Mutating a minibinder against a Thiocapsa helix-turn-helix protein

A serine sits between a proline and an arginine on a helix of the target, a helix-turn-helix protein from Thiocapsa, possibly represented here by a single domain. The binder is a 91-residue miniprotein. Every structure and outcome below is computed, and none comes from a binding measurement.

Target: MEKTRSHEIGSRIREARTRHGWTLDELSLCTDRAITPSRLANYEHGIRRPGIEEAEALADAFGDVSAAWILTLDEERRSDAGSCLTSI

Starting binder: SEYLEILEFIIRELKEILKMYQQGDKEEYLKKLRELRRFLEEEVEQMEDEEHKNAIKVIIQQLRFMEGEEDPEEYFEDLFEFIEYYIEELQ

Modelled complex:
């Protein structure tokens, strides 16, 4: 499988999700179901690229990365507000 | 290969199920979704290749989510993308 920008984006999403110990369904719930588990699976496999709004929703859910980092526009991870599960 | 045959079977079944959904045959498409999922749950246990098993497990999980969704339309789109991607990888 060729390494593409979409695969790197997917790898970063998977990295952030597994760091939180979340399933795809739990991540979907943390986006207030704005992004389905099926769509997240396709993002993580590099099959579909998230748009700006989806990257922002993911960053808000994770709380420890930015949308720019998710989209490979920034190399530094950063923590914003706490993640969905830690803020509950 | 057996994996390719399974992926092609899933595509054909999902196309028929989508038609049932579009026709408003709600009980029928849900019945067919459950049947497809149960079939794949049995098939995945017979598979030896871990990457192939993992792909089938993703499909199984998405089918489970679809059974609980009021509007499964996005899942059909995403599943077709997923399966066609892996069929292309085999060719």
């Amino acid at each position: 499988m060729e390494k593409t920008r979409s695969h790197e984006i997917g790898s970063r999403i998977r990295e952030a999700r597994t760091r939180h110990g979340w399933t795809l369904d739990e991540l979907s719930l943390c986006t207030d179901r704005a992004i389905t588990p099926s769509r997240l699976a396709n993002y993580e496999h590099g099959i579909r690229r998230p748009g700006i709004e989806e990257a922002e929703a993911l960053a808000d859910a994770f709380g420890d990365v930015s949308a720019a980092w998710i989209l490979t526009l920034d190399e530094e991870r950063r923590s914003d507000a706490g993640s969905c599960l830690t803020s509950i | 290969s057996e994996y390719l045959e399974i992926l092609e079977f899933i595509i054909r079944e999902l196309k028929e199920i989508l038609k049932m959904y579009q026709q408003g045959d709600k009980e029928e498409y849900l019945k067919k979704l459950r049947e497809l999922r149960r079939f794949l749950e049995e098939e995945v246990e017979q598979m030896e290749d871990e990457e192939h098993k993992n792909a089938i497990k993703v499909i199984i999980q998405q089918l489970r989510f679809m059974e609980g969704e009021e509007d499964p339309e996005e899942y059909f789109e995403d599943l077709f993308e997923f399966i066609e991607y892996y069929i292309e990888e085999l060719q």

That serine is the target's S38, flanked by P37 and R39, with N42 and H45 further along and I47 and R48 in the following loop. The binder approaches with its third and fourth helices. Each design mutates the reference, meaning the best binder so far, which is initially the starting sequence.

Problem. What happens when V58Y in helix 3 is combined with Y75N in helix 4?

Solution. A large loss is predicted, and the reference stays. Binder V58 only grazes the target's A41 and H45, while Y75 rests against its S38. The mutant has no reliably modelled pose, so crowding by the new tyrosine cannot be distinguished from removal of the old one.

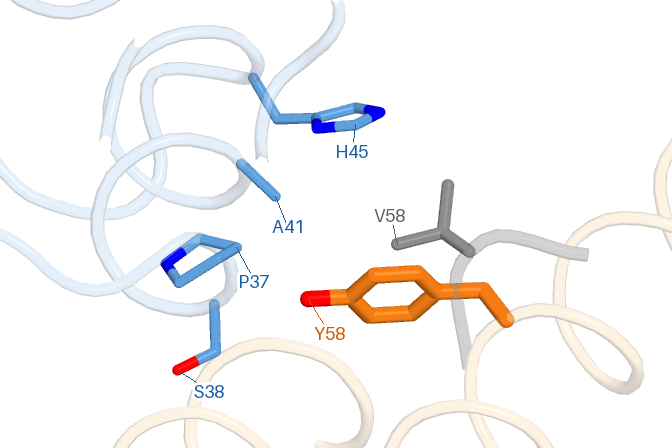
V58Y near target P37, S38, A41 and H45, with the old side chain gray, the new one orange and target residues blue. Dashes in these pictures mark polar contacts in a single prediction; the discussion ignores those that don't recur across predictions.

Problem. How does the binder fare with E69H in a loop and E74Y in helix 4?

Solution. The pair brings a predicted loss and is dropped. Position 69 makes no lasting contact either way. Binder E74 hydrogen-bonds to the target's T36 and forms a salt bridge with its R39, whereas tyrosine offers only a hydrogen bond to R39, and the pose moves. The missing charge is a plausible cause, though untested alone.

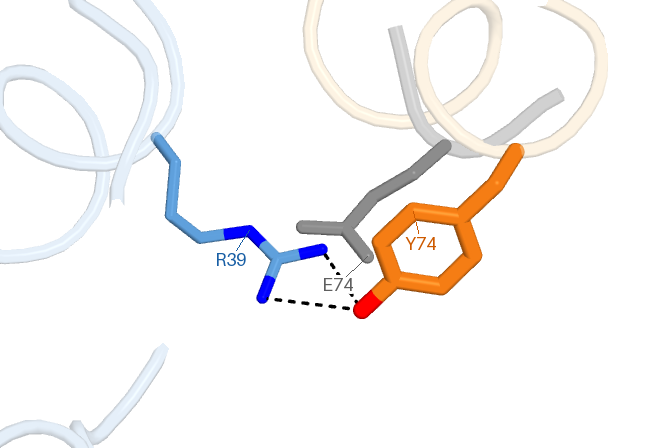
E74Y beside target R39, with the old binder superimposed on the new pose.

Problem. What is the effect of E81L, in helix 4?

Solution. The prediction is a loss, leaving the reference unchanged. Glutamate hydrogen-bonds to the target's N42, lies against I47 and pairs with R48; leucine keeps only the I47 contact. Binder D78 picks up R48, but E77 lets go of R39. In this setting, nonpolar contact apparently fails to repay the polar interactions.

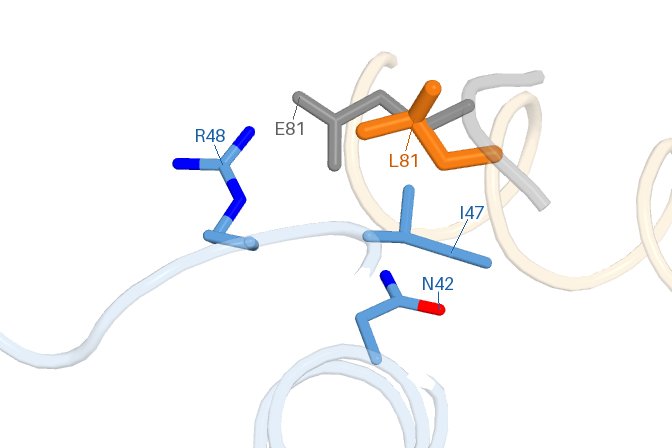
E81L among target N42, I47 and R48.

Problem. What follows from making V58Q and D78N together?

Solution. This design is rejected with a large predicted loss. Binder Q58 now touches the target's A41. Asparagine at 78 preserves aspartate's hydrogen bonds to target S38 and N42 but loses all contact with R39, including the salt bridge. Binder E74 and E77 also lose contacts with that arginine. Neutralizing 78 may loosen the whole acidic cluster, although V58Q could contribute.

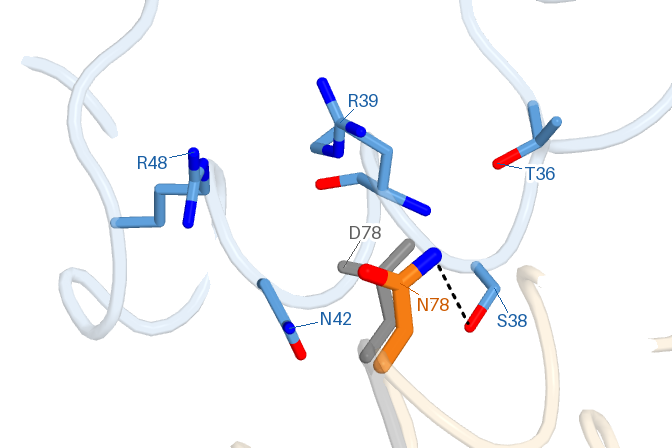
D78N with target T36, S38, R39, N42 and R48.

Problem. How does an aromatic ring at 81, through E81Y, compare?

Solution. A loss is predicted, so glutamate remains. Tyrosine lies against the target's I47 and R48, without the N42 hydrogen bond or the salt bridge. The binder shifts, taking its F65 off target D25 and P37. As with leucine, surface contact seems a poor exchange for the carboxylate here.

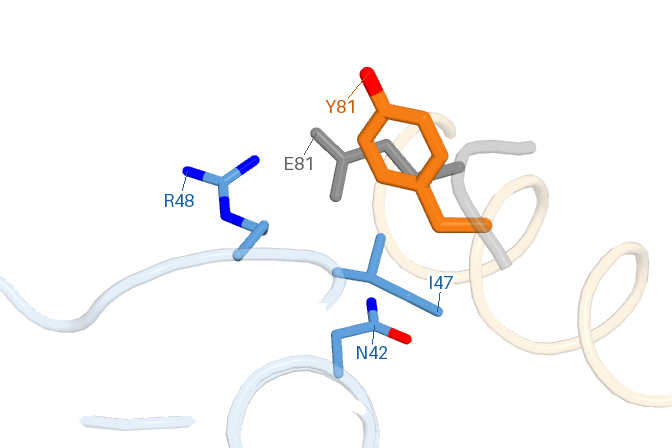
E81Y next to target N42, I47 and R48.

Problem. What does adding a hydroxyl with F82Y, in helix 4, do?

Solution. It gives a predicted loss and is not kept. Phenylalanine sits against the target's H45 and I47. In a shifted pose, tyrosine leaves I47, reaches S38 and A41, and bonds to N42 through its backbone. The hydroxyl gains no hydrogen bond to the target, and binder E74 loses its bond to T36, which may explain the cost.

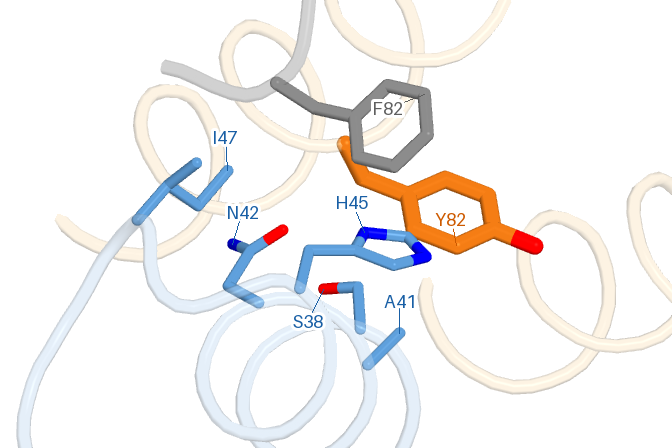
F82Y with target S38, A41, N42, H45 and I47.

Problem. How does the design respond to E77W, in helix 4?

Solution. The predicted loss is large, and the reference stands. Glutamate forms salt bridges with the target's R39 and R48, while tryptophan finds no stable contact. Negative charge near these arginines probably matters more than side-chain area.

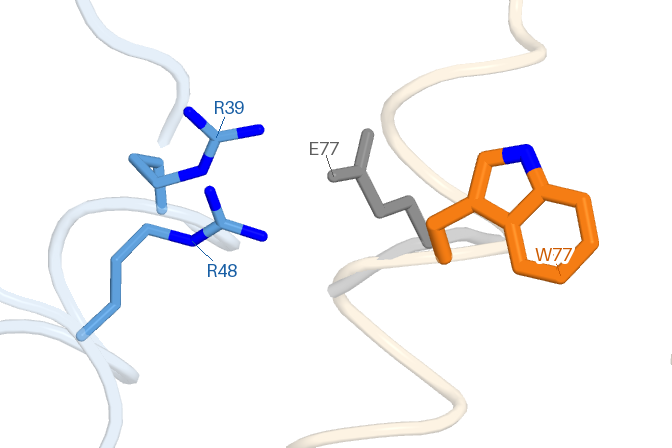
E77W near target R39 and R48.

Problem. What if E81L is paired with Y86E, also in helix 4?

Solution. Together they yield a predicted loss and are discarded. Binder L81 merely brushes the target's N42, I47 and R48, and position 86 is marginal near H45 before and after. The pose moves, and binder E74 loses contacts with target T36 and R39. Since E81L alone is already unfavorable, the role of Y86E is unclear.

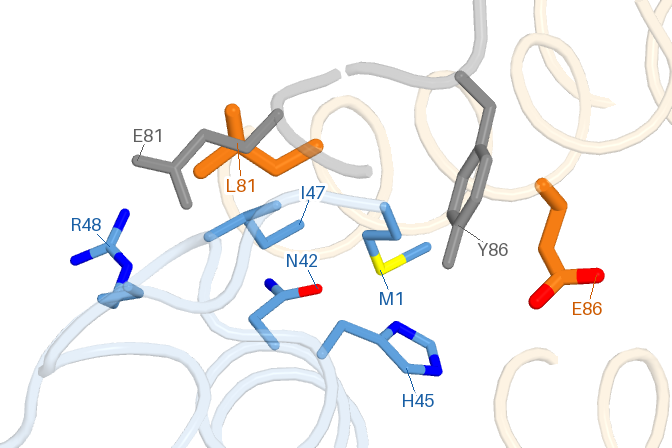
E81L and Y86E with target M1, N42, H45, I47 and R48.

Problem. What comes of Q62S, in helix 3?

Solution. A large predicted loss rules it out. Glutamine presses against the target's S38 and hydrogen-bonds to its backbone. Serine keeps that bond and adds one to the S38 side chain, but loses the close packing. The pose shifts, and binder E74 loses contacts with target T36 and R39. Hydrogen bonding alone appears insufficient at 62.

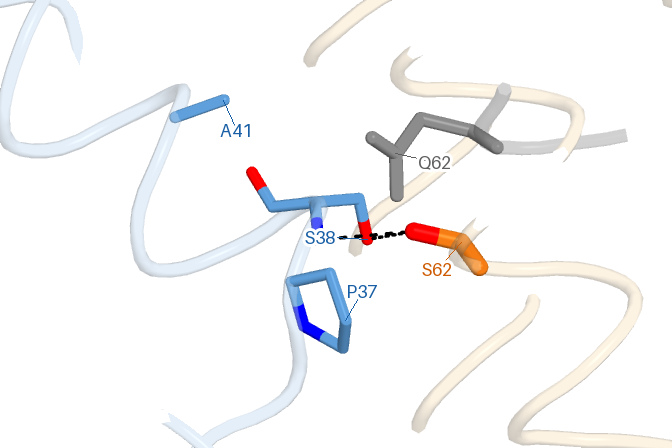
Q62S beside target P37, S38 and A41.

Problem. What comes of Q62D at the same position?

Solution. A gain is predicted, and this design becomes the reference. Aspartate hydrogen-bonds to both the backbone and side chain of the target's S38 while staying packed against it, a combination that probably explains the benefit. A carboxylate also suits the exposed backbone amides typical of a helix's start. The pose shifts, bringing binder V58 onto target P37 and S38 and binder Q61 onto D25. Binder E74 loses its bond to T36, and helix 4 now meets the target differently.

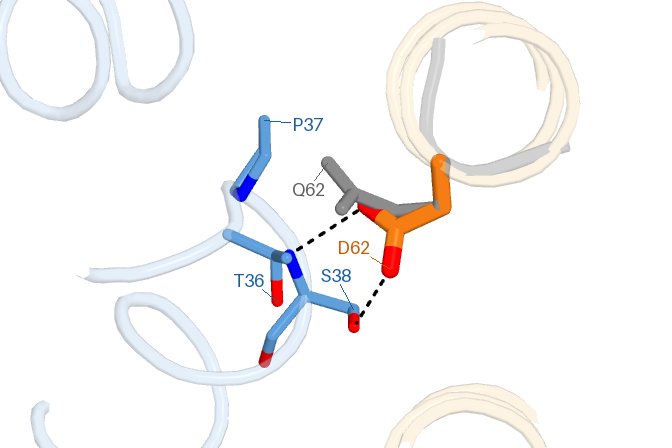
Q62D with target T36, P37 and S38, the old binder superimposed on the new pose.

Problem. With D62 in place, what is the effect of Y85S in helix 4?

Solution. The model predicts a large loss, so tyrosine stays. Its ring covers the target's H45 and I47, whereas serine scarcely reaches I47, and binder Y86 also leaves H45. New polar contacts from binder D62 and E77 do not compensate, suggesting that this patch needs a broad side chain.

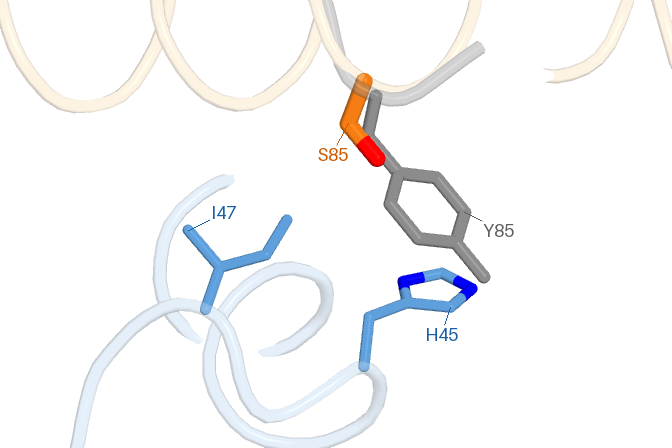
Y85S near target H45 and I47.

Problem. How do E77L and Y85R perform together?

Solution. They are set aside after a large predicted loss. Binder E77 now only grazes the target's R48, and leucine makes no stable contact. Arginine at 85 hydrogen-bonds to target N42 and H45 but abandons I47, while binder E81 loses its salt bridge with R48. Lost ring coverage and a more positive charge near the target's arginines could both contribute.

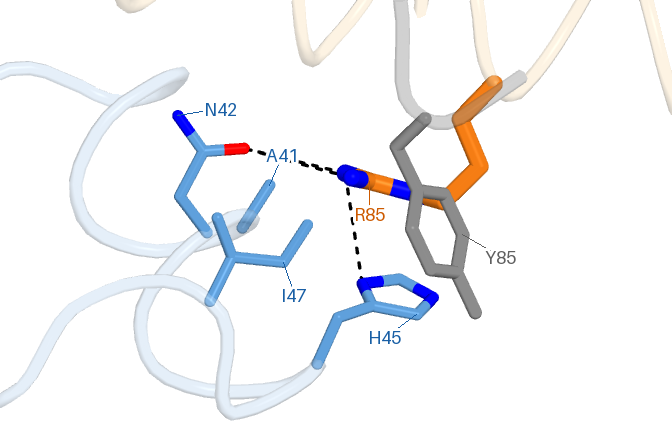
Y85R with target A41, N42, H45 and I47.

Problem. What results from E77K with D78E?

Solution. A large loss is predicted here, and the reference holds. Binder K77 has no lasting contact. D78 forms salt bridges with both R39 and R48 of the target; the longer glutamate keeps the R48 bridge and adds a side-chain bond to N42, but loses the R39 bridge. Poorer geometry at 78, repulsion from lysine, or both may be responsible.

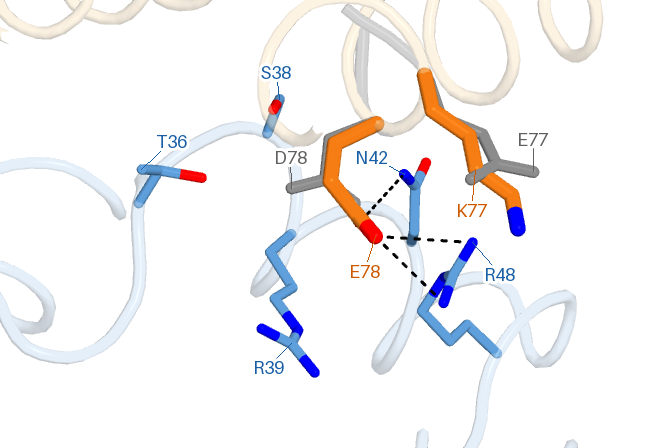
D78E and E77K with target T36, S38, R39, N42 and R48.

Problem. What happens with D62N alongside F82M?

Solution. The outcome is a large predicted loss, and neither mutation is kept. Asparagine still touches and hydrogen-bonds to the target's S38, but no longer bonds to its backbone. Methionine reproduces the contacts binder F82 now makes with target S38, A41 and N42. The contacts point toward position 62, though F82M cannot be cleared.

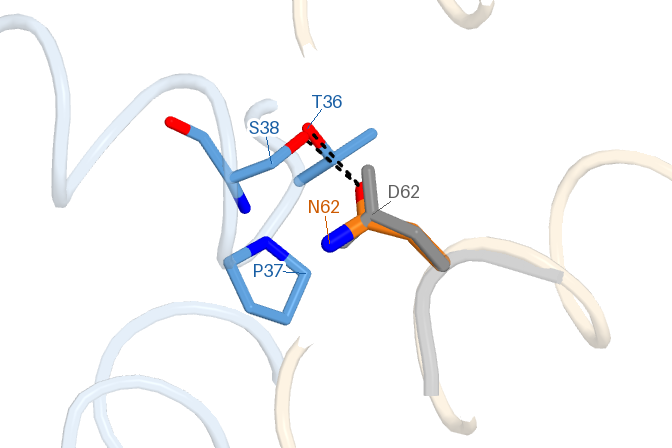
D62N beside target T36, P37 and S38.

Problem. How does E81L fare on this reference when joined by E42I in the binder's helix 2?

Solution. The pair earns a predicted gain and becomes the reference. Binder position 42 has no stable target contact before or after. Leucine at 81 gives up the salt bridge with the target's R48 and only skims N42 and I47, while binder D78 gains a side-chain hydrogen bond to N42 and packs against R48. E81L may cost less now that D78 already pairs with R48, or E42I may help the binder's fold. Neither mutation is isolated on this background.

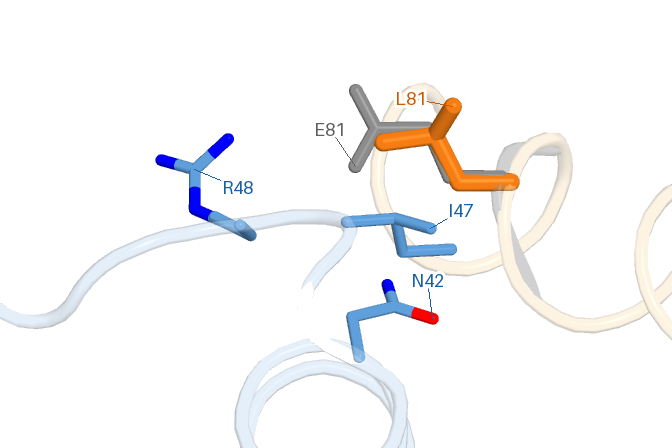
E81L with target N42, I47 and R48.

Problem. What does the loop mutation E69R do?

Solution. The prediction is essentially unchanged, and the reference is retained. Neither glutamate nor arginine holds a contact with the target, which probably explains why reversing the charge matters so little.

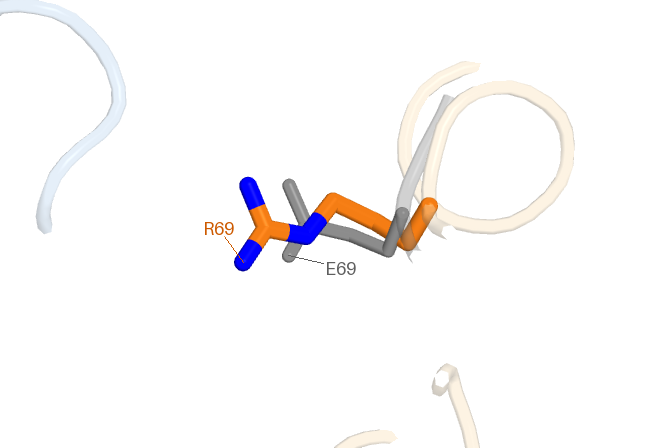
E69R, with no target residue close enough to be drawn.

The best design overall carries E42I, Q62D and E81L. It shows a large predicted gain over the start, and its interface is modelled with confidence.

Final binder: SEYLEILEFIIRELKEILKMYQQGDKEEYLKKLRELRRFLEIEVEQMEDEEHKNAIKVIIQDLRFMEGEEDPEEYFEDLFLFIEYYIEELQ

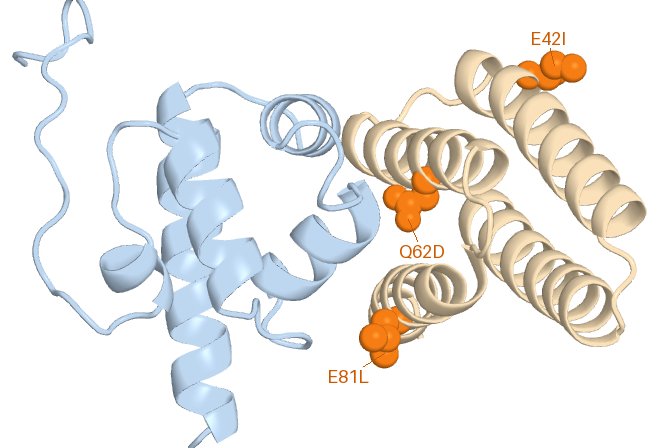
The final complex, with the target pale blue, the binder pale orange and the side chains that differ from the start as orange spheres.

For this target, the predictions favor aspartate at binder position 62, where it both packs against the target's S38 and bonds to its backbone and side chain. They also favor keeping aspartate at 78, which pairs with target R39 and R48 and bonds to N42, although its replacements appear only in paired mutations. Around these, binder V58, Q61, F65 and Y75 cover target P37, S38, D25 and T36. Binder F82 rests on target S38 and A41, and the rings of Y85 and Y86 meet H45.

The predictions argue against serine at binder positions 62 and 85, tyrosine at 82, and bulky or positive replacements for the acids near the target's arginines, especially E77. Position 81 depends on context: glutamate is preferred in the starting binder, and leucine is favored only in the company of D62 and I42.